Reshaping a nanobody against a Hyphomicrobiales protein

The starting design is a 117-residue nanobody that sits across several strands and neighbouring loops of its target, a cytoplasmic protein from Hyphomicrobiales. All structures and binding outcomes here are computed rather than measured.

The target: MIQRTVLGLSVAMIWIVSAAAQQSAPSYQADPTVYKVIFEDQNFRVIASTWKKGTTDKPHSHSIPFVIYPLTDCTLRLHNPDGTTRENKSLAGTPFSGTTVSSHSAENISESDCQAILVERK

The starting nanobody: EVQLVESGGGLVQPGRSLTLSCAASGSTSSTILMGWYRQAPGKQRELVAAIIATITMYADSVKGRFTISRDNAKNSIYLQMNSLRPEDTALYYCARSKGLFTRGLYWGQGTQVTVSS

Structure prediction before any mutation:
Amino acid sequence: MIQRTVLGLSVAMIWIVSAAAQQSAPSYQADPTVYKVIFEDQNFRVIASTWKKGTTDKPHSHSIPFVIYPLTDCTLRLHNPDGTTRENKSLAGTPFSGTTVSSHSAENISESDCQAILVERK
Amino acid sequence: EVQLVESGGGLVQPGRSLTLSCAASGSTSSTILMGWYRQAPGKQRELVAAIIATITMYADSVKGRFTISRDNAKNSIYLQMNSLRPEDTALYYCARSKGLFTRGLYWGQGTQVTVSS
């Protein structure tokens, strides 16, 4: 009675599928009710933005450098894909650099409609 | 410094029209942002309309009824207000940016628009 144990080495090929980072469409494509391109040349894209009181825009990206020129005082709650939020308070006539993001949405938590001009540097 | 002088306010009945004017002192350029803001009693000041070069932008509440325009030769902007409603009653201010990358606005003294029967 001879027991032959053959230990086969199975090389399990582990397929590592790298998920490409997901990026939402640009703001003016993702939510054209909020973000409207009003001028564009080879250097700049100018976007008129309107957030009605109490509304949240659709998830969108900002993939190139831009400046925000607020036309109204505004408080936006920004929603990140991981569920975190931050608030951004802005004052009419006080421009600031925007933050590039692969995806977020903006909720107008102000007592009134918000409007701004976004100037993207291509 | 820049001075902004509004005119053209008044008392009007609903459905009527008014034209506001804002004359700016000093040099101005079509690339300077100018606009109209309004403040009703007990409310925060709100944007009505803005203009930079040929680009115009309006509050949704006035879109289709109000038109902003600029006359560079007269160093002035205008607000044509048609189909006026009682909720358009406010003190209307002219404003001018110091540039899109510079903090602050110049403000006029305001002109009163009252819409009532």
């Amino acid at each position: 009675m001879i027991q032959r144990t053959v230990l086969g080495l199975s090389v399990a090929m582990i397929w590592i599928v790298s998920a490409a980072a997901q990026q939402s469409a640009p703001s003016y494509q993702a939510d054209p009710t909020v973000y409207k391109v009003i001028f564009e040349d080879q250097n700049f894209r100018v976007i008129a933005s309107t957030w009605k009181k109490g509304t949240t825009d659709k998830p969108h990206s900002h993939s190139i450098p831009f400046v925000i020129y607020p036309l109204t005082d505004c408080t936006l709650r920004l929603h990140n894909p991981d569920g975190t939020t931050r608030e951004n308070k802005s004052l009419a006539g006080t421009p600031f650099s925007g933050t590039t993001v692969s995806s977020h949405s903006a909720e107008n938590i102000s007592e009134s409609d918000c409007q701004a001009i976004l100037v993207e540097r291509k | 410094e820049v001075q902004l002088v509004e005119s053209g306010g008044g008392l009007v009945q609903p459905g009527r029209s008014l034209t506001l004017s804002c004359a700016a002192s000093g040099s101005t350029s079509s690339t300077i942002l100018m606009g109209w803001y309004r403040q009703a009693p007990g409310k925060q000041r709100e944007l009505v309309a803005a203009i930079i070069a040929t680009i115009t932008m309006y509050a949704d509440s006035v879109k289709g009824r109000f038109t902003i325009s600029r006359d560079n030769a007269k160093n002035s902007i205008y607000l044509q207000m048609n189909s006026l409603r009682p909720e358009d009653t406010a003190l209307y201010y002219c404003a001018r940016s110091k540039g899109l990358f510079t903090r602050g606005l110049y403000w006029g003294q305001g002109t009163q628009v009252t819409v009532s029967s």

Residues are numbered sequentially along each chain, without an antibody numbering scheme. The binder's Leu33, Ser97 and Leu100 gather around target Tyr69, while its Tyr37, Leu47 and Met57 meet target Leu71. In CDR2, binder Ile55 rests on target Ile38 and Phe39. In CDR3, binder Phe101 covers target Val67, and binder Gly104 forms a backbone-to-backbone hydrogen bond with target Gly93.

The first candidate is Gly99Ile + Leu100Ile. Following these CDR3 replacements, the complex is predicted to be far less stable. Binder Gly99 grazes target Tyr69 and Leu100 lies against it, but the candidate has no reliable placement on the target. Two isoleucines, branched close to the backbone, may distort the loop, though neither is tested alone.

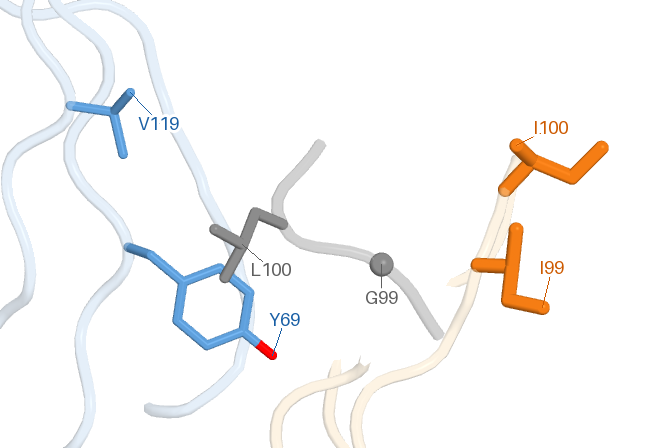
Gly99Ile + Leu100Ile is overlaid on the earlier pose near target Tyr69 and Val119, with old side chains gray, new ones orange and target residues blue. Throughout, dashed lines are the polar contacts of just the one model drawn; the text goes by what most predictions agree on, which may be fewer bonds.

Due to Thr102Ser + Arg103Ala, also in CDR3, the modelled interaction is reinforced, and this becomes the working design. Binder position 102 still skims target Tyr69, Gly93 and Pro95, and alanine touches target Thr94 just as arginine does. The long, charged side chain appears unnecessary, but the unchanged contacts do not explain the gain.

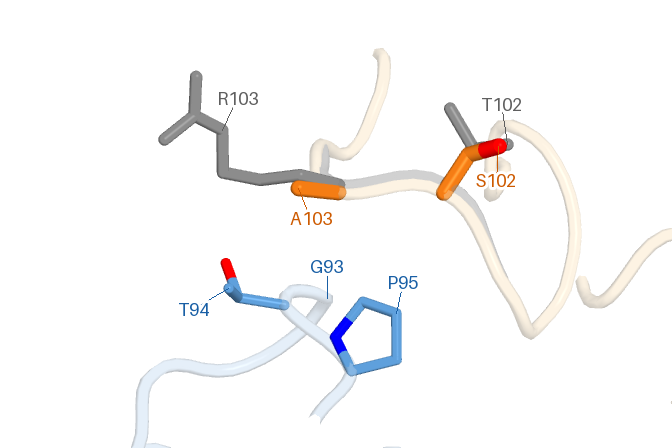
Thr102Ser + Arg103Ala is shown beside target Gly93, Thr94 and Pro95.

It seems from the prediction that the Ala103Pro + Gly104Asp candidate binds far less strongly than the working design. The original residues hold target Thr94 and Gly93, whereas the candidate finds no convincing pose. Proline restricts the backbone and aspartate lacks glycine's freedom, so either might disrupt the hydrogen bond between the two backbones.

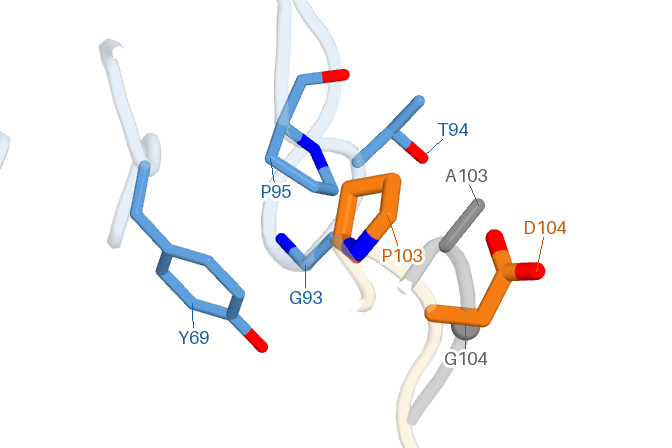
Ala103Pro + Gly104Asp is overlaid on the earlier pose near target Tyr69, Gly93, Thr94 and Pro95.

Following Ile32Tyr + Ile55Phe, the computed complex is more stable, and both replacements are kept. Binder position 32, in CDR1, has no lasting target contact before or after. At binder position 55, phenylalanine retains target Ile38 and adds target Ala48, although binder Met57 loses target Ile117. Wider coverage of these nonpolar strand residues is a plausible benefit, but the two replacements are not separated.

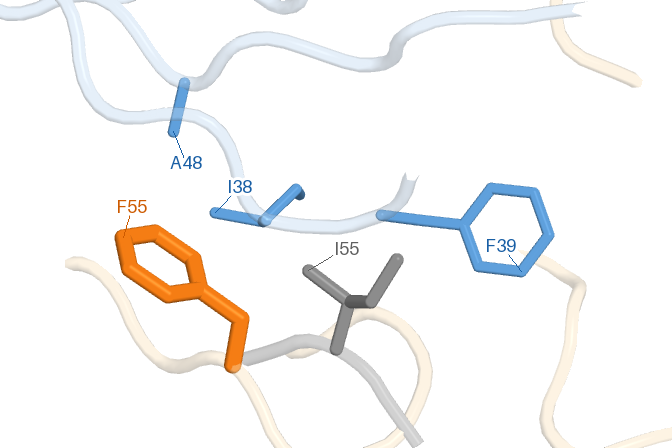
Ile55Phe is shown with target Ile38, Phe39 and Ala48.

Due to Gly104Asp + Leu105Tyr, the predicted interaction is severely undermined. Both original CDR3 residues engage target Gly93, one by its backbone and one by packing, and the candidate cannot be placed with confidence. Gly104Asp has now appeared in two such cases, which makes it a suspect.

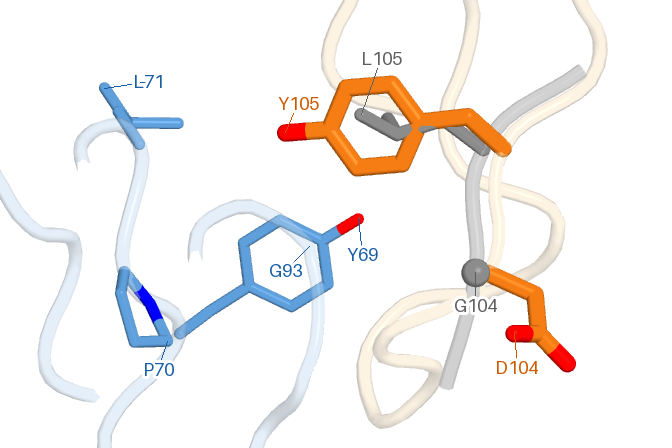
Gly104Asp + Leu105Tyr is overlaid on the earlier pose near target Tyr69, Pro70, Leu71 and Gly93.

The Phe101Val candidate is expected to bind less strongly than the working design. The binder's phenylalanine now spans target Val67 and Val119, while valine reaches only Val67. A smaller hydrophobic side chain apparently cannot bridge the two strands.

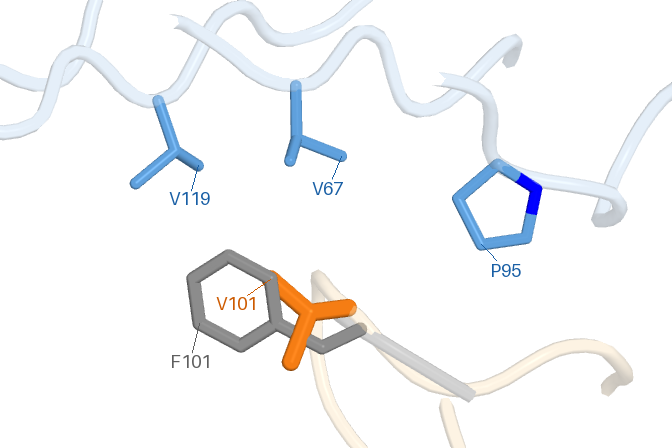
Phe101Val is shown with target Val67, Pro95 and Val119.

Following Leu33Trp + Gly99Met, the modelled complex is much less stable. In the working design, Leu33 of CDR1 leans on target Leu71 and binder Gly99 brushes target Tyr69. With both enlarged, no dependable pose emerges, perhaps because the middle of the interface has little spare room.

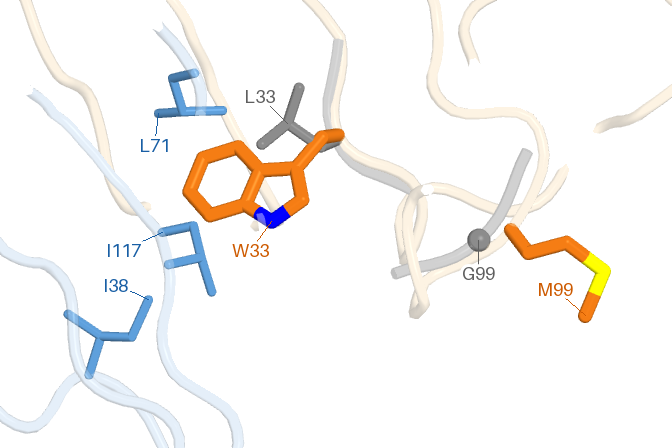
Leu33Trp + Gly99Met is overlaid on the earlier pose near target Ile38, Leu71 and Ile117.

Due to Gly104Ser alone, the computed interaction is badly undermined. Glycine supplies the backbone hydrogen bond to target Gly93, and even this small, uncharged substitute leaves the binder's placement uncertain. Together with the aspartate candidates, this suggests that the position needs a backbone shape or a close approach that glycine is best able to provide.

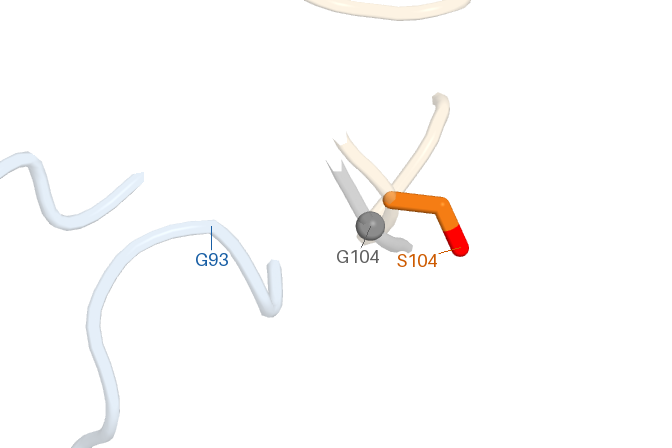
Gly104Ser is overlaid on the earlier pose beside target Gly93.

It seems that the Leu105Phe candidate binds more strongly in the model, so it becomes the working design. Leucine touches only target Gly93, while phenylalanine also reaches target Tyr69 and Ala92. Its flat ring probably suits the shallow surface of this alanine and glycine loop and the aromatic side chain nearby.

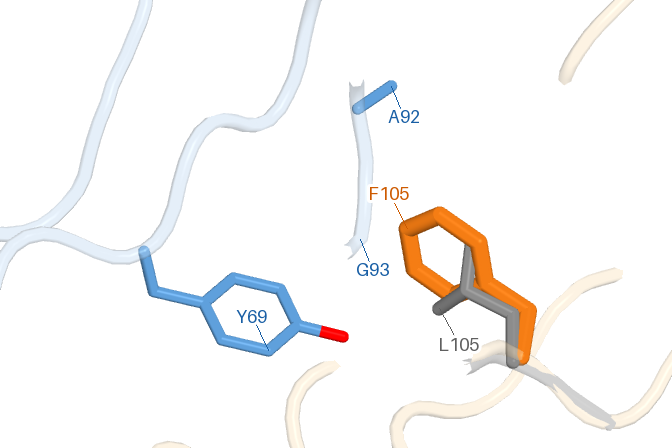
Leu105Phe is shown with target Tyr69, Ala92 and Gly93.

Following Thr28Ser + Thr31Asp, the complex is predicted to be more stable, and both are carried forward. Neither CDR1 position touches the target consistently, before or after, so direct contacts offer no explanation.

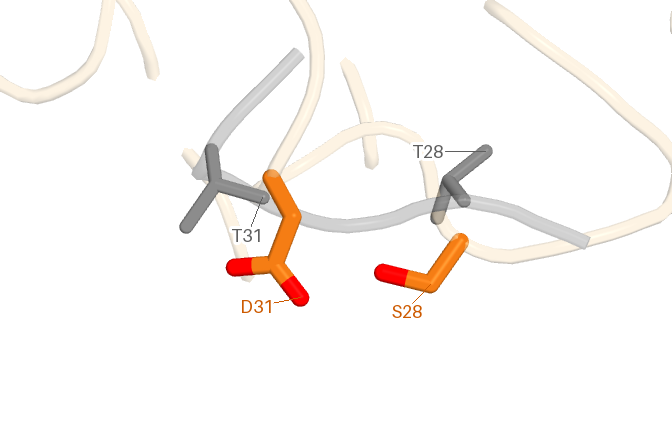
Thr28Ser + Thr31Asp is shown with no target residue close enough to draw.

Due to Phe55Ile + Ala103Lys, the modelled interaction is greatly undermined. Returning to isoleucine keeps target Ile38 but gives up target Ala48. Lysine still meets target Thr94, while binder Ser97 loses target Tyr69. The result fits a preference for a ring at binder position 55 and a small, neutral residue at 103, without showing which matters more.

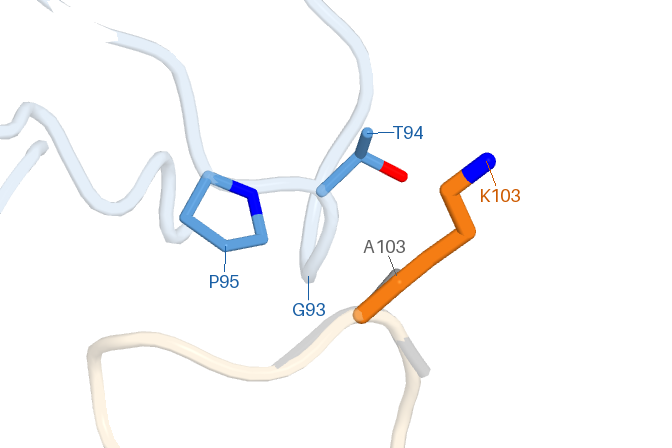
Ala103Lys is shown with target Gly93, Thr94 and Pro95.

The Leu100Met + Phe101Arg candidate is predicted to bind far less strongly than the working design. Methionine keeps leucine's contact with target Tyr69 but trades target Val119 for Val67. Arginine holds neither of the valines that phenylalanine covers and finds no steady partner. A charged group is probably a poor match for this oily patch, though methionine may contribute to the loss.

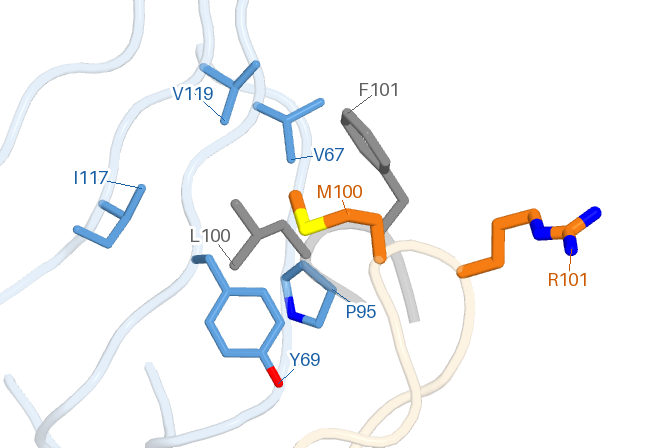
Leu100Met + Phe101Arg is shown with target Val67, Tyr69, Pro95, Ile117 and Val119.

Following Tyr58Thr + Ser97Phe, the computed complex is far less stable. In CDR2, the backbone hydrogen bond from binder Tyr58 to target Gln115 gives way to a faint contact. In CDR3, position 97 stays on target Tyr69 and binder Gly104 gains a hydrogen bond to that tyrosine, but binder Phe101 loses target Val119.

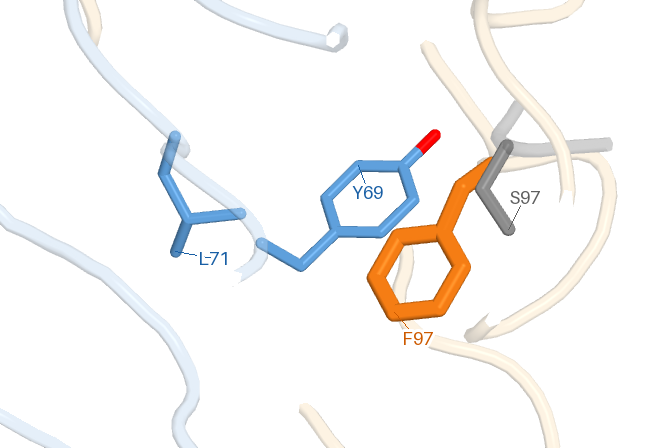
Ser97Phe is shown with target Tyr69 and Leu71.

Due to Ser97Phe by itself, the predicted interaction is also sharply undermined, so this replacement is enough for a large loss. The ring touches target Tyr69 as serine does, binder Ser102 and Gly104 gain backbone hydrogen bonds to that residue, and binder Phe55 picks up target Lys36. However, binder Leu100 leaves target Tyr69 and binder Phe101 leaves target Val119. The added bulk seems to displace CDR3 packing that is worth more than the new contacts.

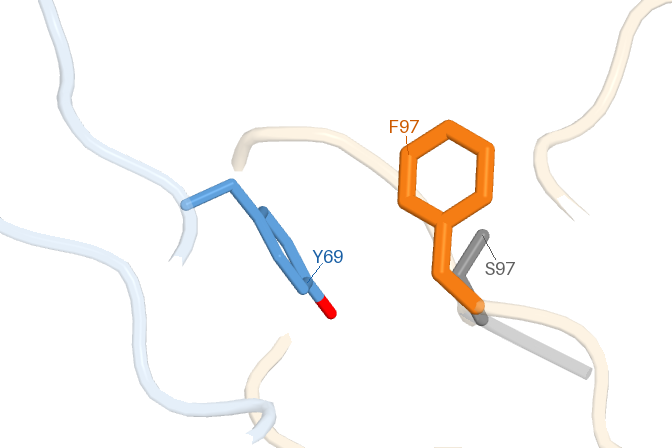
Ser97Phe is shown beside target Tyr69.

The Phe55Tyr candidate is expected to bind about as strongly as the working design, which keeps its phenylalanine. Both rings lie on target Ile38 and Ala48, suggesting that the ring does the work and the hydroxyl adds little.

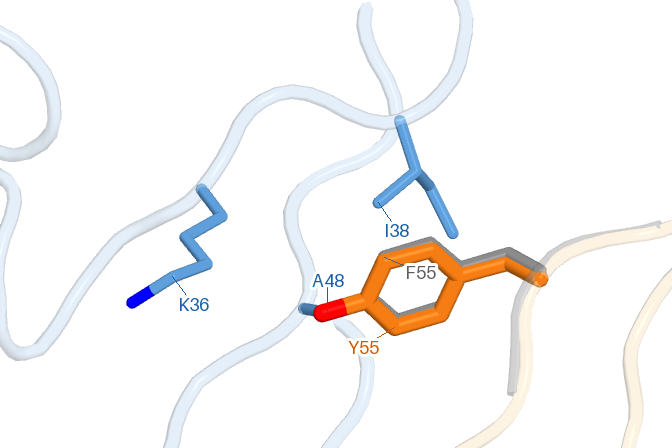
Phe55Tyr is shown with target Lys36, Ile38 and Ala48.

Following Leu33Val + Phe105Trp, the modelled complex is much less stable. The shorter valine scarcely reaches target Leu71. Tryptophan touches that leucine and keeps target Tyr69 and Gly93, but drops target Ala92. Binder Leu100 gains target Ile117, and binder Gly104 gains a hydrogen bond to target Tyr69. These additions apparently cannot make up for the altered fit, and either replacement could be responsible.

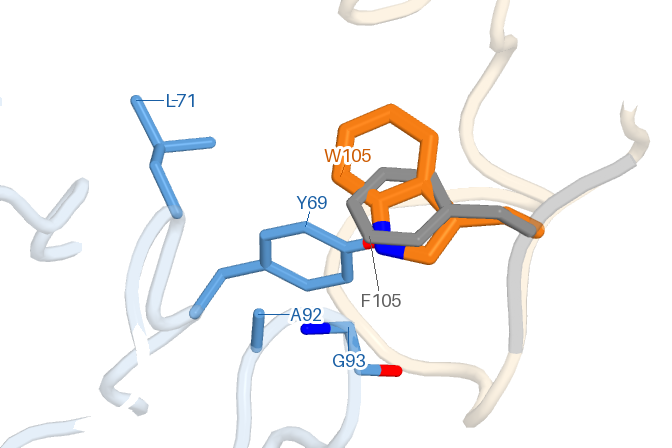
Phe105Trp is shown with target Tyr69, Leu71, Ala92 and Gly93.

Due to Phe105Lys, the computed interaction is heavily undermined. Lysine keeps target Gly93 but loses target Tyr69 and Ala92. Binder Leu33 regains target Tyr69 and binder Asp60 forms a salt bridge with target Lys52, yet these do not compensate. A flexible, charged chain seems a poor substitute for the ring's broad face.

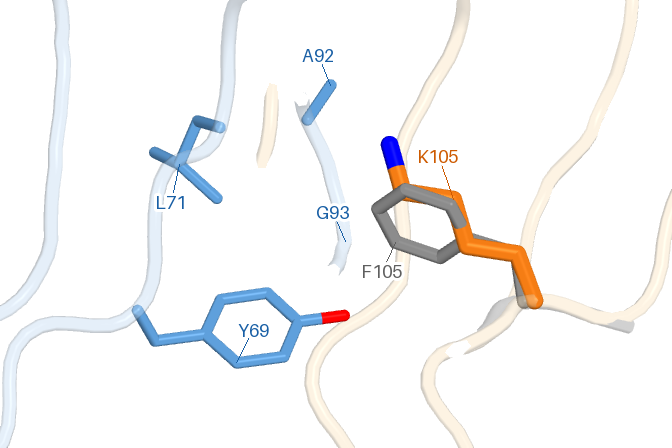
Phe105Lys is shown with target Tyr69, Leu71, Ala92 and Gly93.

The best design overall carries Thr28Ser + Thr31Asp + Ile32Tyr + Ile55Phe + Thr102Ser + Arg103Ala + Leu105Phe. It is predicted to bind far better than the starting design, and its interface is modelled with confidence.

Its sequence: EVQLVESGGGLVQPGRSLTLSCAASGSSSSDYLMGWYRQAPGKQRELVAAIIATFTMYADSVKGRFTISRDNAKNSIYLQMNSLRPEDTALYYCARSKGLFSAGFYWGQGTQVTVSS

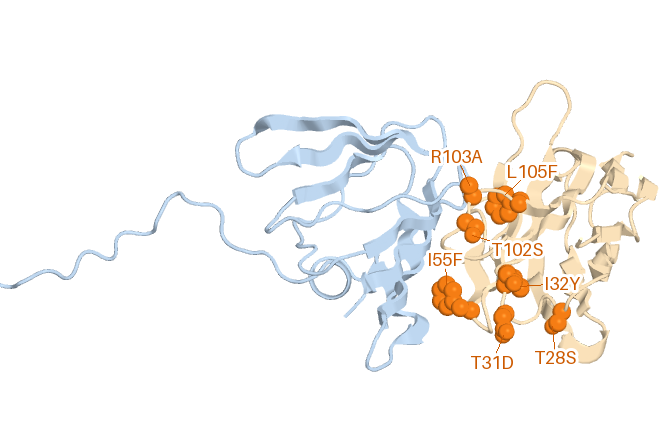
The whole final complex is shown with the target pale blue, the binder pale orange and the side chains that differ from the start as orange spheres.

For this target, the predictions favor a binder that covers the nonpolar strand surface with closely fitted hydrophobic side chains. That means phenylalanine or tyrosine at binder position 55 for target Ile38 and Ala48, binder Leu100 and Phe101 across target Tyr69, Val67 and Val119, and binder Phe105 against target Tyr69, Ala92 and Gly93. The binder's Leu33, Leu47 and Met57 surround target Leu71, although the latter two are never varied. Hydrogen bonds complete the interface, running from binder Tyr37 to the backbone of target Leu71, and from the backbones of binder Tyr58 and Gly104 to target Gln115 and Gly93 respectively.

Between the large side chains, the predictions favor small binder residues, most clearly glycine at 104 and serine at 97, and more tentatively glycine at 99 and alanine at 103. They argue against adding bulk at those positions and against shrinking or charging the side chains at 101 and 105. Extra hydrogen bonds or a salt bridge do not rescue the candidates that give up this hydrophobic packing.